# Reading a Binder Interface, One Variant at a Time

An exposed phenylalanine sits mid-strand on this target, its flat, greasy ring facing the binder. The target is the Activator of Hsp90 ATPase homologue 1/2-like C-terminal domain-containing protein from Nocardia, and the binder is a 93-residue helical miniprotein. Every structure and every outcome below is computed; nothing here has been measured in a laboratory.

Target sequence: MATTRIGTHINAPRSTVYRLLLDGDAVGAWMVPDGMTSEVHRFEPVEGGSFSITITYDASTDAGDTDLQHDAYFGTFRSLVPDEQVVEVLEFVTVRPEMTGAQSVTFTLTDVDGGTLLDVLHEGVPPGLGLADNEGTWQIALTKLASLAERGTID

Starting binder sequence: GRMRKLLKEFKKKFGDLSEKEIILLQAMAVIFLSPDAFPYFSEVRKLVDSGDKDSALELLDELEEKNPNEGFEDYLESLLEEYERRRRRRRRQ

The two are predicted to dock like this:
Amino acid sequence: MATTRIGTHINAPRSTVYRLLLDGDAVGAWMVPDGMTSEVHRFEPVEGGSFSITITYDASTDAGDTDLQHDAYFGTFRSLVPDEQVVEVLEFVTVRPEMTGAQSVTFTLTDVDGGTLLDVLHEGVPPGLGLADNEGTWQIALTKLASLAERGTID
Amino acid sequence: GRMRKLLKEFKKKFGDLSEKEIILLQAMAVIFLSPDAFPYFSEVRKLVDSGDKDSALELLDELEEKNPNEGFEDYLESLLEEYERRRRRRRRQ
């Protein structure tokens, strides 16, 4: 068992947030752990489309000797509902057996007071990830996403 | 082929790593240097988990031959060194 659910308020329209969830360059910027960079090799944001992302450490110093580290992931977009929901299915490319297995991430977008409530449901969280560490990693990623969405709002 | 030779060489050098771990790191090296190979990672893992190391190594040989990279062995060694270092840290905890 392992499920992480986390929400955040973003001061931008659902359409802006939805676009950033499905923008490969943006995903490479906001969905990355601290101390790492990502490289997006494939990103086909259509139902049944695939994505492949490599994670690289920025520095030679390994400060993150935690269970949250992984080297790559790939998956597919299971469901896309414009401005409302993105469902991804993915797995890690990893040697660590405790980090294997199919995962799903459901992003749900709701209008609130002129902004967006983004709910993230991460299911099938591998036993090698600590629940608190996974939640913290999502908090950091969602803070970056909110910054991009709020900065990129154009009337 | 080449992947089996590298497995034997690196098993001696990285004695704390299992053959399964080394084969999966070989797969990661192939994939990171040739991203079109990403879909094959699950197949390599399935073969390794079922004990069919020979078929896993043959698949990796085929994938690497399709997109040869002069720096492959050096890159693989760097992955092995990093993984071994990280694994040692986790075991101390």

The phenylalanine is target Phe74. Around it lie target Ser50, Phe51, Ser52, Thr54, His70 and Ala72, mostly on strands, and beyond them Val93, Thr94 and Val95. Charges ring the site: target Arg42, Asp67, Glu91, Arg96 and Glu98. The starting binder meets this surface with helices 2, 3 and 5. Each variant below is built on the running best, the strongest predicted design up to that point.

1. What happens with asparagine in place of Arg45 (helix 3), phenylalanine in place of Tyr83 and threonine in place of Arg86 (both helix 5)? Arg45 hydrogen-bonds to the backbone of target Thr94 and lies against Thr100; Tyr83 covers Val95; Arg86 rests on Gln69. Result: the variant is predicted to bind far more weakly, and the starting design remains the running best. The model finds no dependable placement for the binder, so new contacts cannot be read. Two long, charged side chains are shortened at once, which may cost reach, but the three mutations cannot be separated.

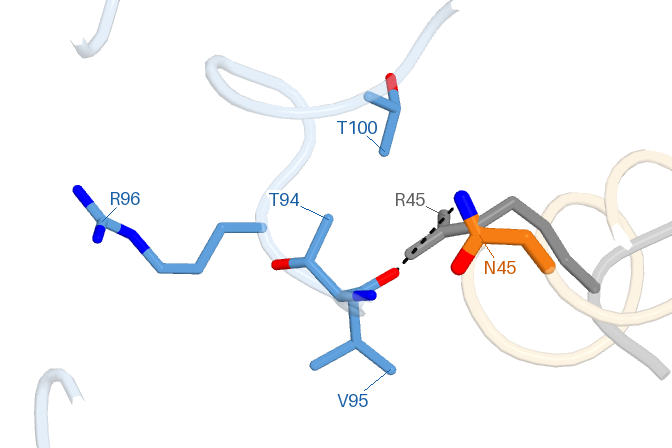
Asparagine in place of binder Arg45, near target Thr94, Val95, Arg96 and Thr100, with the old side chain in gray, the new one in orange and the target's residues in blue. Only one of the repeated predictions is pictured each time, with dashes for its possible hydrogen bonds; only those that persist from model to model count as bonds in the text.

2. Does one added hydroxyl matter? The single mutation is tyrosine in place of Phe32, on helix 2, where the phenylalanine touches target Thr54 and Ala72. Result: predicted binding is improved, and this variant becomes the running best. Tyr32 keeps both contacts and adds His70, while binder Phe38 now reaches Thr54 and binder Phe41 reaches Phe74. A likely reason is that tyrosine keeps the aromatic ring and adds a polar group suited to the neighborhood of a histidine.

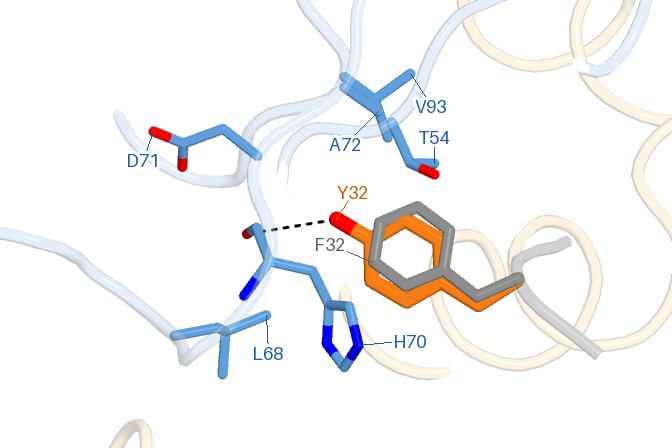
Tyrosine in place of binder Phe32, with target Thr54, Leu68, His70, Asp71, Ala72 and Val93.

3. Can helix 2 use a branched aliphatic here instead? This variant puts isoleucine in place of Tyr32, methionine in place of Pro39 (helix 3), tyrosine in place of Leu79 and glycine in place of Arg89 (both helix 5). Tyr32 touches target Thr54, His70 and Ala72; Pro39 only grazes Phe74; Leu79 covers Leu68; Arg89 skims Asp62 and Gly64. Result: predicted affinity is lower, and the running best stands. Ile32 keeps only His70, Met39 merely brushes Arg42, and Gly89 touches nothing. Tyr79 does gain a hydrogen bond to the backbone of His70, but binder Glu21 loses Val95. The smaller, ringless Ile32 probably covers less surface, though its share of the loss is unknown.

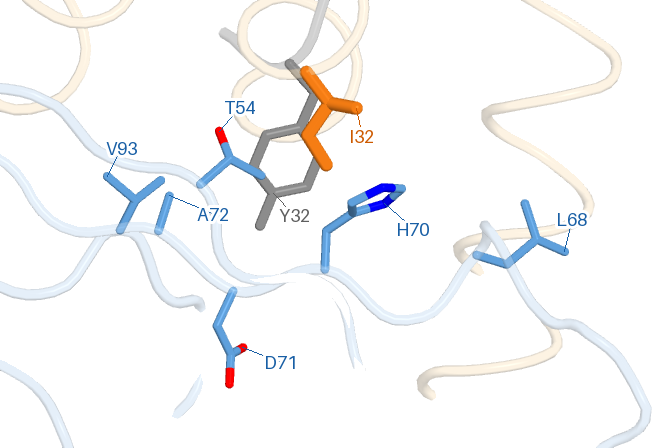
Isoleucine in place of binder Tyr32, with target Thr54, Leu68, His70, Asp71, Ala72 and Val93.

4. How much reshaping will the Val95 side accept? The mutations are proline in place of Glu21 and phenylalanine in place of Leu25 (both helix 2), valine in place of Pro35 (the following loop) and leucine in place of Tyr83 (helix 5). Glu21, Leu25 and Tyr83 all touch target Val95, and Pro35 sits on His41. Result: a large predicted loss, with the running best unchanged. No trustworthy pose emerges to show new contacts. Proline tends to disrupt helices, so Pro21 is a plausible culprit, but nothing here isolates it.

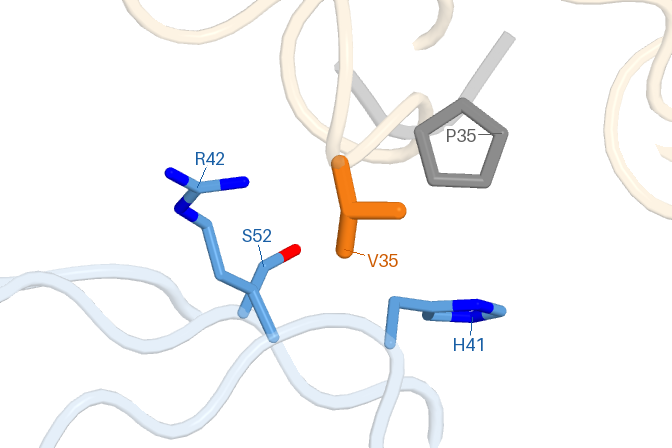
Valine in place of binder Pro35, with target His41, Arg42 and Ser52.

5. Can polar side chains serve in the center? Here glutamine replaces Glu21, asparagine replaces Tyr32, histidine replaces Phe38 and lysine replaces Leu79. Phe38, on helix 3, is the broadest contact, touching target His41, Ser52, Thr54, Ala72, Phe74 and Val93. Tyr32 covers Thr54, His70 and Ala72, Glu21 meets Val95, and Leu79 meets Leu68. Result: the variant is expected to hurt binding severely, so the running best is kept. The binder's position is no longer predicted reliably. Polar groups facing greasy target residues are a reasonable explanation for the group as a whole.

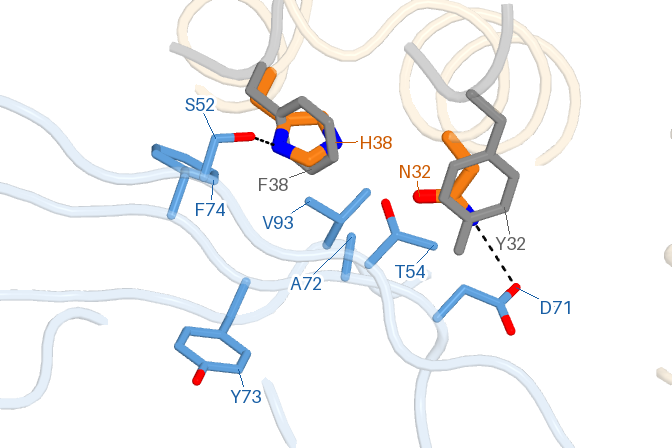
Histidine in place of binder Phe38 and asparagine in place of binder Tyr32, with target Ser52, Thr54, Asp71, Ala72, Tyr73, Phe74 and Val93.

6. Is more aromatic surface useful? This variant has phenylalanine in place of Leu25, phenylalanine in place of Met28 and tyrosine in place of Phe38. On helix 2, Leu25 touches target Val95 and Met28 touches Val93; on helix 3, Phe38 spans His41 to Val93 across Phe74. Result: predicted affinity is much lower, and the running best does not change. Again no settled pose is available. Extra bulk in a fitted surface may crowd it, but which mutation matters most stays open.

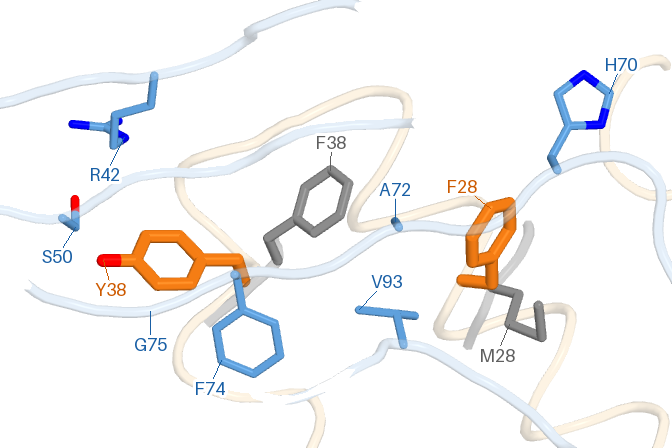
Tyrosine in place of binder Phe38 and phenylalanine in place of binder Met28, with target Arg42, Ser50, His70, Ala72, Phe74, Gly75 and Val93.

7. What if position 38 is polar but uncharged and flexible? Glutamine takes the place of Phe38, with threonine in place of Tyr75 and asparagine in place of Arg89, both on helix 5. Phe38 has the wide contact described above, while Tyr75 only skims target His70 and Arg89 skims Asp62 and Gly64. Result: predicted binding is strongly reduced, and the running best holds. The whole pose shifts. Gln38 hydrogen-bonds to the backbone of Phe51 and still touches Phe74, but its other contacts go, and Thr75 and Asn89 reach nothing. One new hydrogen bond probably cannot repay the lost greasy contact.

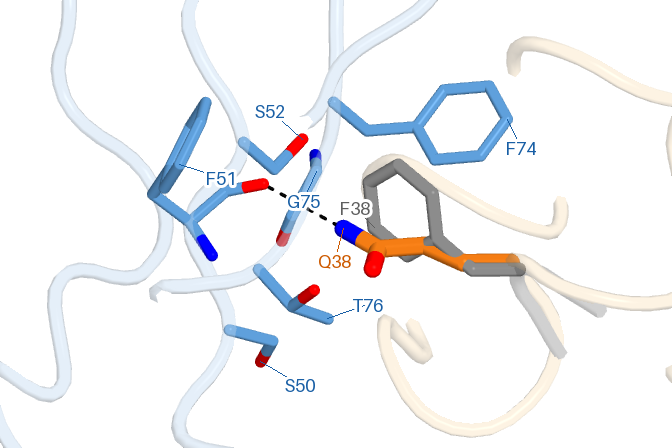
Glutamine in place of binder Phe38, the old binder laid onto the new pose, with target Ser50, Phe51, Ser52, Phe74, Gly75 and Thr76.

8. Can position 39 do more? A single mutation places phenylalanine in place of Pro39, at helix 3, where the proline just grazes target Phe74. Result: the variant is predicted to bind far more weakly, leaving the running best as it was. No reliable pose supports a list of contacts. A large ring beside the equally large Phe38 may be hard to fit, though the contacts cannot confirm it.

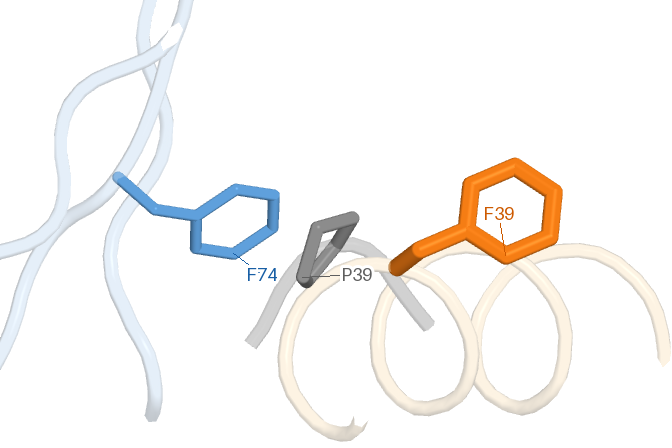
Phenylalanine in place of binder Pro39, laid onto the earlier design's pose, with target Phe74.

9. Is any greasy side chain enough at position 41? Methionine in place of Phe41, on helix 3, is the only mutation. The phenylalanine touches target Phe74, Val93 and Thr94. Result: a large loss is predicted, and Phe41 stays in the running best. The model no longer places the binder with confidence. Methionine is also greasy, so the missing aromatic ring is the likeliest difference.

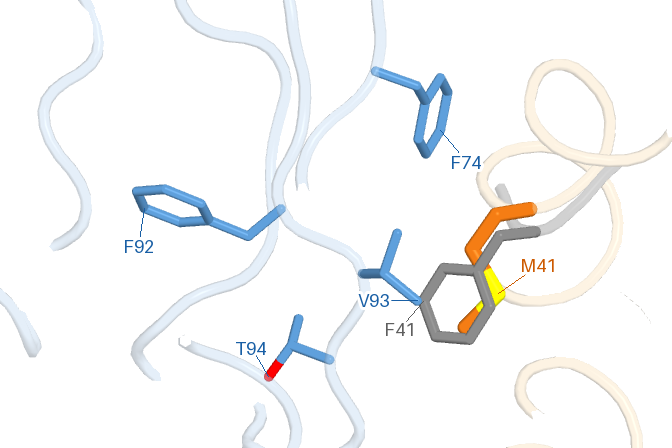
Methionine in place of binder Phe41, with target Phe74, Phe92, Val93 and Thr94.

10. What if positions 38 and 39 change together? Methionine replaces Phe38 and phenylalanine replaces Pro39, along with tyrosine in place of Glu64 (helix 4) and glutamine in place of Arg90 (helix 5). Phe38 makes the broad central contact, Pro39 grazes target Phe74, Glu64 touches nothing, and Arg90 has a salt bridge with Asp67. Result: predicted affinity is higher, and this variant becomes the running best. Met38 keeps Ser52, Ala72, Phe74 and Val93. Phe39 now covers Arg42, Ser50, Phe51, Ser52 and Phe74, and binder Ile31 gains Val93. Tyr32 gives up Thr54, and Gln90 loses the salt bridge. Slimmer Met38 may make room for the Phe39 ring, but four mutations share the gain.

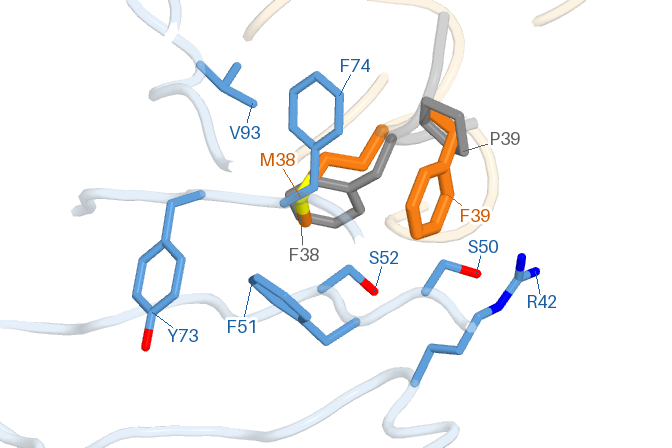
Methionine in place of binder Phe38 and phenylalanine in place of binder Pro39, with target Arg42, Ser50, Phe51, Ser52, Tyr73, Phe74 and Val93.

11. Does the shape of a small aliphatic matter at the edge? Isoleucine goes in place of Leu24, a helix 2 residue resting on target Val95. Result: predicted binding is essentially unchanged, so the mutation is not carried forward. Ile24 still touches Val95. The two side chains are equal in size and similarly greasy, which fits the even outcome.

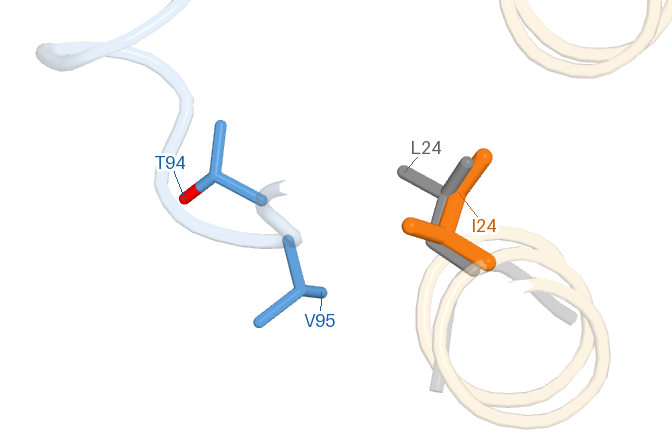
Isoleucine in place of binder Leu24, with target Thr94 and Val95.

12. What do Tyr32 and Arg86 contribute to the new design? Alanine replaces Tyr32 and glutamate replaces Arg86, with glutamate in place of Lys13 (helix 1) and lysine in place of Ser78 (helix 5). Tyr32 touches target His70 and hydrogen-bonds to its backbone; Arg86 has a salt bridge with Asp67; Lys13 and Ser78 touch nothing. Result: the variant is expected to hurt binding, and the running best remains. Ala32 only skims His70 and Glu86 has no contact, although binder Asp36 regains a salt bridge with target Arg42. Losing the tyrosine's contacts and the positive charge near Asp67 together offers a fair explanation.

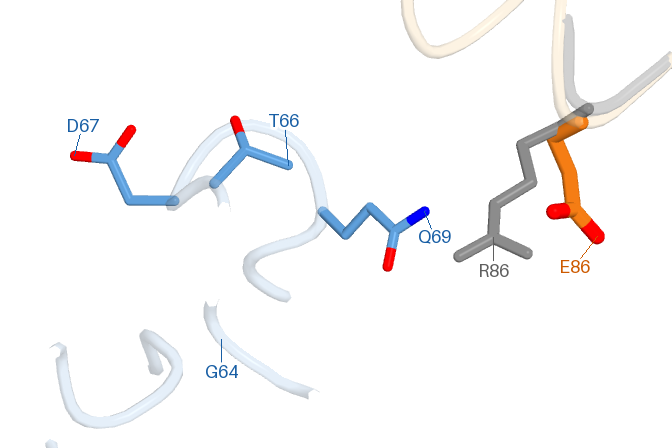
Glutamate in place of binder Arg86, with target Gly64, Thr66, Asp67 and Gln69.

13. Can earlier side chains return in the new setting? Phenylalanine replaces Tyr32, proline replaces Phe39, tyrosine replaces Phe41 and serine replaces Glu82 (helix 5). Tyr32 has its His70 contacts, Phe39 covers target Arg42 through Ser52 and Phe74, Phe41 touches Phe74, Val93 and Thr94, and Glu82 lies on Asp67 and Leu68. Result: predicted binding falls sharply, and the running best is retained. The pose shifts: Phe32 and Pro39 touch nothing, Tyr41 meets Phe74 and Glu91, and Ser82 hydrogen-bonds to the backbone of Ile55. Binder Glu21 and Met28 also lose contacts around Val95. The missing ring at position 39 may weigh heavily, but the mutations are not separated.

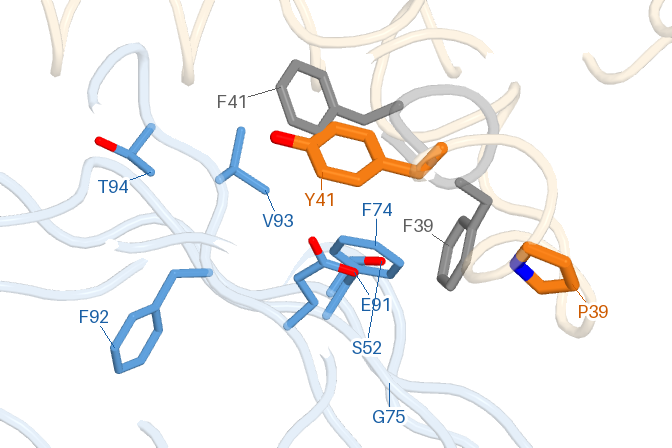
Tyrosine in place of binder Phe41 and proline in place of binder Phe39, with target Ser52, Phe74, Gly75, Glu91, Phe92, Val93 and Thr94.

14. Are residues away from the target free to change? The mutations are glutamate in place of Lys66 (helix 4), lysine in place of Gly71 and alanine in place of Leu80 (both helix 5). None of the three original residues touches the target. Result: predicted affinity is far lower, and the running best stays. No dependable pose is produced. The contacts do not explain this loss; an effect on the binder's own fold is possible but not shown.

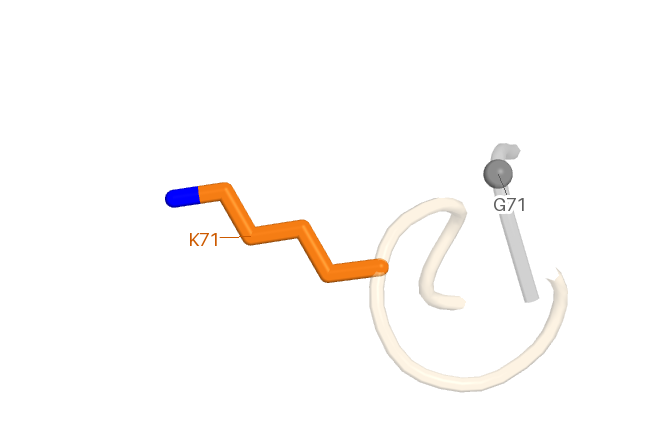
Lysine in place of binder Gly71, laid onto the earlier design's pose, with no target residue close enough to be drawn.

15. And what of residues at the rim? Tyrosine replaces Ala37 in the loop before helix 3, while glutamate replaces Tyr75 and arginine replaces Ser78, both on helix 5. Ala37 and Ser78 touch nothing, and Tyr75 skims target His70. Result: a predicted gain, and this variant becomes the running best. Tyr37 still has no contact, Glu75 skims His70 as before, and Arg78 lightly meets Gln69. Binder Phe39 trades Ser52 for Gly75. These small changes do not clearly account for the gain, and no single mutation can claim it.

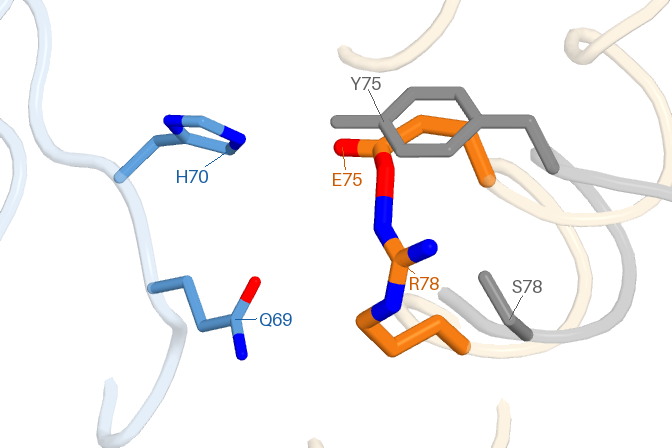
Arginine in place of binder Ser78 and glutamate in place of binder Tyr75, with target Gln69 and His70.

16. Can charge replace grease or a neutral hydrogen bond on helix 3? Arginine replaces Phe39 and aspartate replaces Ser42, with glutamine in place of Glu21 and threonine in place of Gln90. Phe39 covers target Arg42, Ser50, Phe51, Phe74 and Gly75; binder Ser42 hydrogen-bonds to Glu91; Glu21 touches Val95; Gln90 hydrogen-bonds to Glu98. Result: the variant is predicted to bind much more weakly, and the running best persists. Arg39 sits near target Arg42, and Asp42 near Glu91. Gln21 only skims Val95, Thr90 reaches nothing, and contacts from binder Met28, Tyr32 and Arg45 are lost. Two pairs of like charges probably repel.

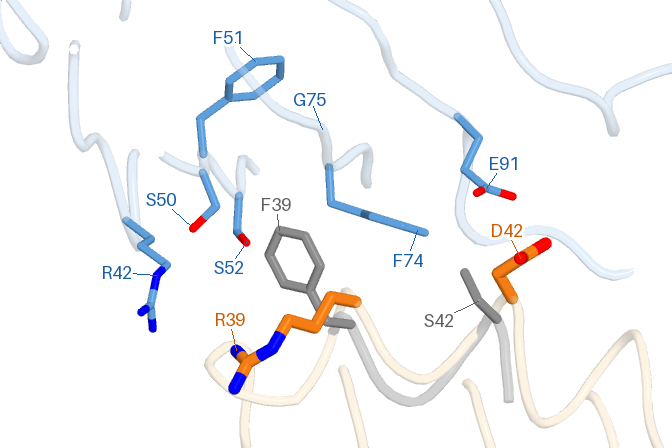
Arginine in place of binder Phe39 and aspartate in place of binder Ser42, with target Arg42, Ser50, Phe51, Ser52, Phe74, Gly75 and Glu91.

17. Does position 38 accept a long charged side chain? Arginine in place of Met38 is the sole mutation. Met38 touches target Ser52, Ala72, Tyr73, Phe74 and Val93. Result: a severe predicted loss, so Met38 is kept in the running best. The pose cannot be trusted in detail. A positive charge is likely a poor match for this largely greasy patch.

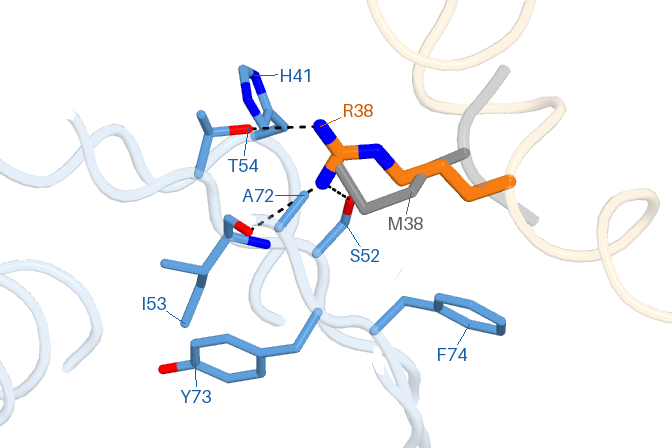
Arginine in place of binder Met38, with target His41, Ser52, Ile53, Thr54, Ala72, Tyr73 and Phe74.

18. What follows from trimming and charging several contacts at once? Alanine replaces Met28, aspartate replaces Phe39 and glutamate replaces Tyr83. Met28 touches target Val93, Thr94 and Val95; Phe39 covers Phe74 and its neighbors; Tyr83 touches Val95 and Arg96. Result: predicted binding is greatly reduced, and the running best is untouched. No reliable pose forms. Replacing greasy surface with a small side chain and two acids is a sensible group explanation, with no way to divide the blame.

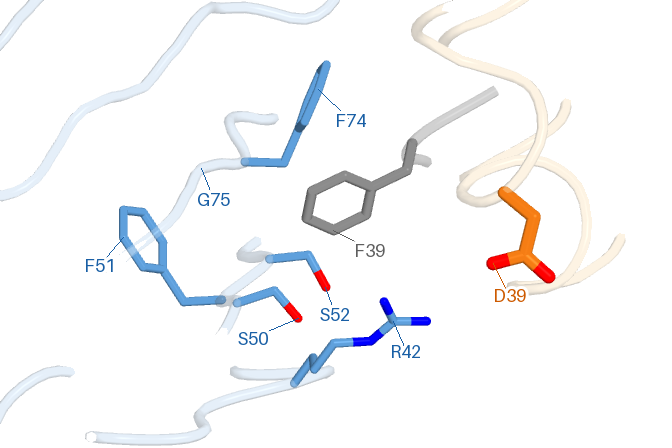
Aspartate in place of binder Phe39, laid onto the earlier design's pose, with target Arg42, Ser50, Phe51, Ser52, Phe74 and Gly75.

The overall best is the variant from paragraph 15, which is predicted to bind far more tightly than the starting design.

Final binder sequence: GRMRKLLKEFKKKFGDLSEKEIILLQAMAVIYLSPDYMFYFSEVRKLVDSGDKDSALELLDELYEKNPNEGFEDELERLLEEYERRRRRQRRQ

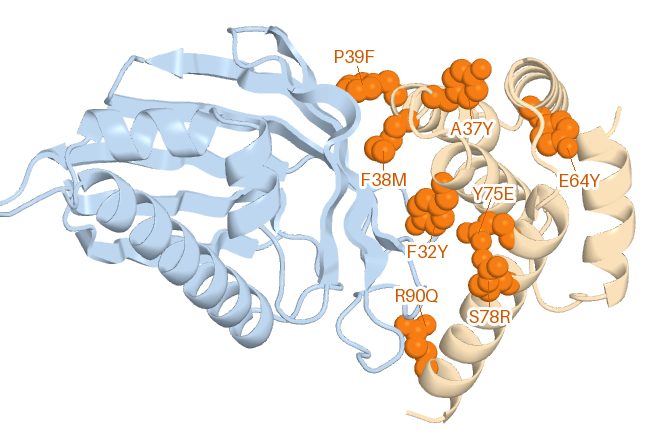
The whole final complex, with the target in pale blue, the binder in pale orange and the side chains that differ from the start shown as orange spheres.

What does this target want from a binder? The predictions favor a greasy center on helix 3. Position 41 wants phenylalanine: methionine alone brings a large predicted loss. Positions 38 and 39 are best chosen as a pair. Phenylalanine at 39 fails beside Phe38, yet belongs to an improved design beside Met38, with two other mutations present. Arginine at 38 is clearly disfavored, and polar or charged choices at either position appear only in losing variants.

On helix 2, tyrosine at 32 is favored over phenylalanine in a direct comparison, while isoleucine, asparagine and alanine appear only in weaker groups. Position 24 accepts leucine or isoleucine against Val95. Leu25 and Met28 are best kept, since their replacements occur only in losing groups.

At the rim, the predictions favor charges that complement the target: Arg86 beside Asp67, and Arg45 reaching Thr94 and Thr100. Neutral Ser42 suits Glu91, and Tyr83 suits Val95 and Arg96. The evidence for these four comes from grouped mutations, so it is suggestive only. Avoid like charges near target Arg42 and Glu91, and do not assume that residues without target contacts are free to change.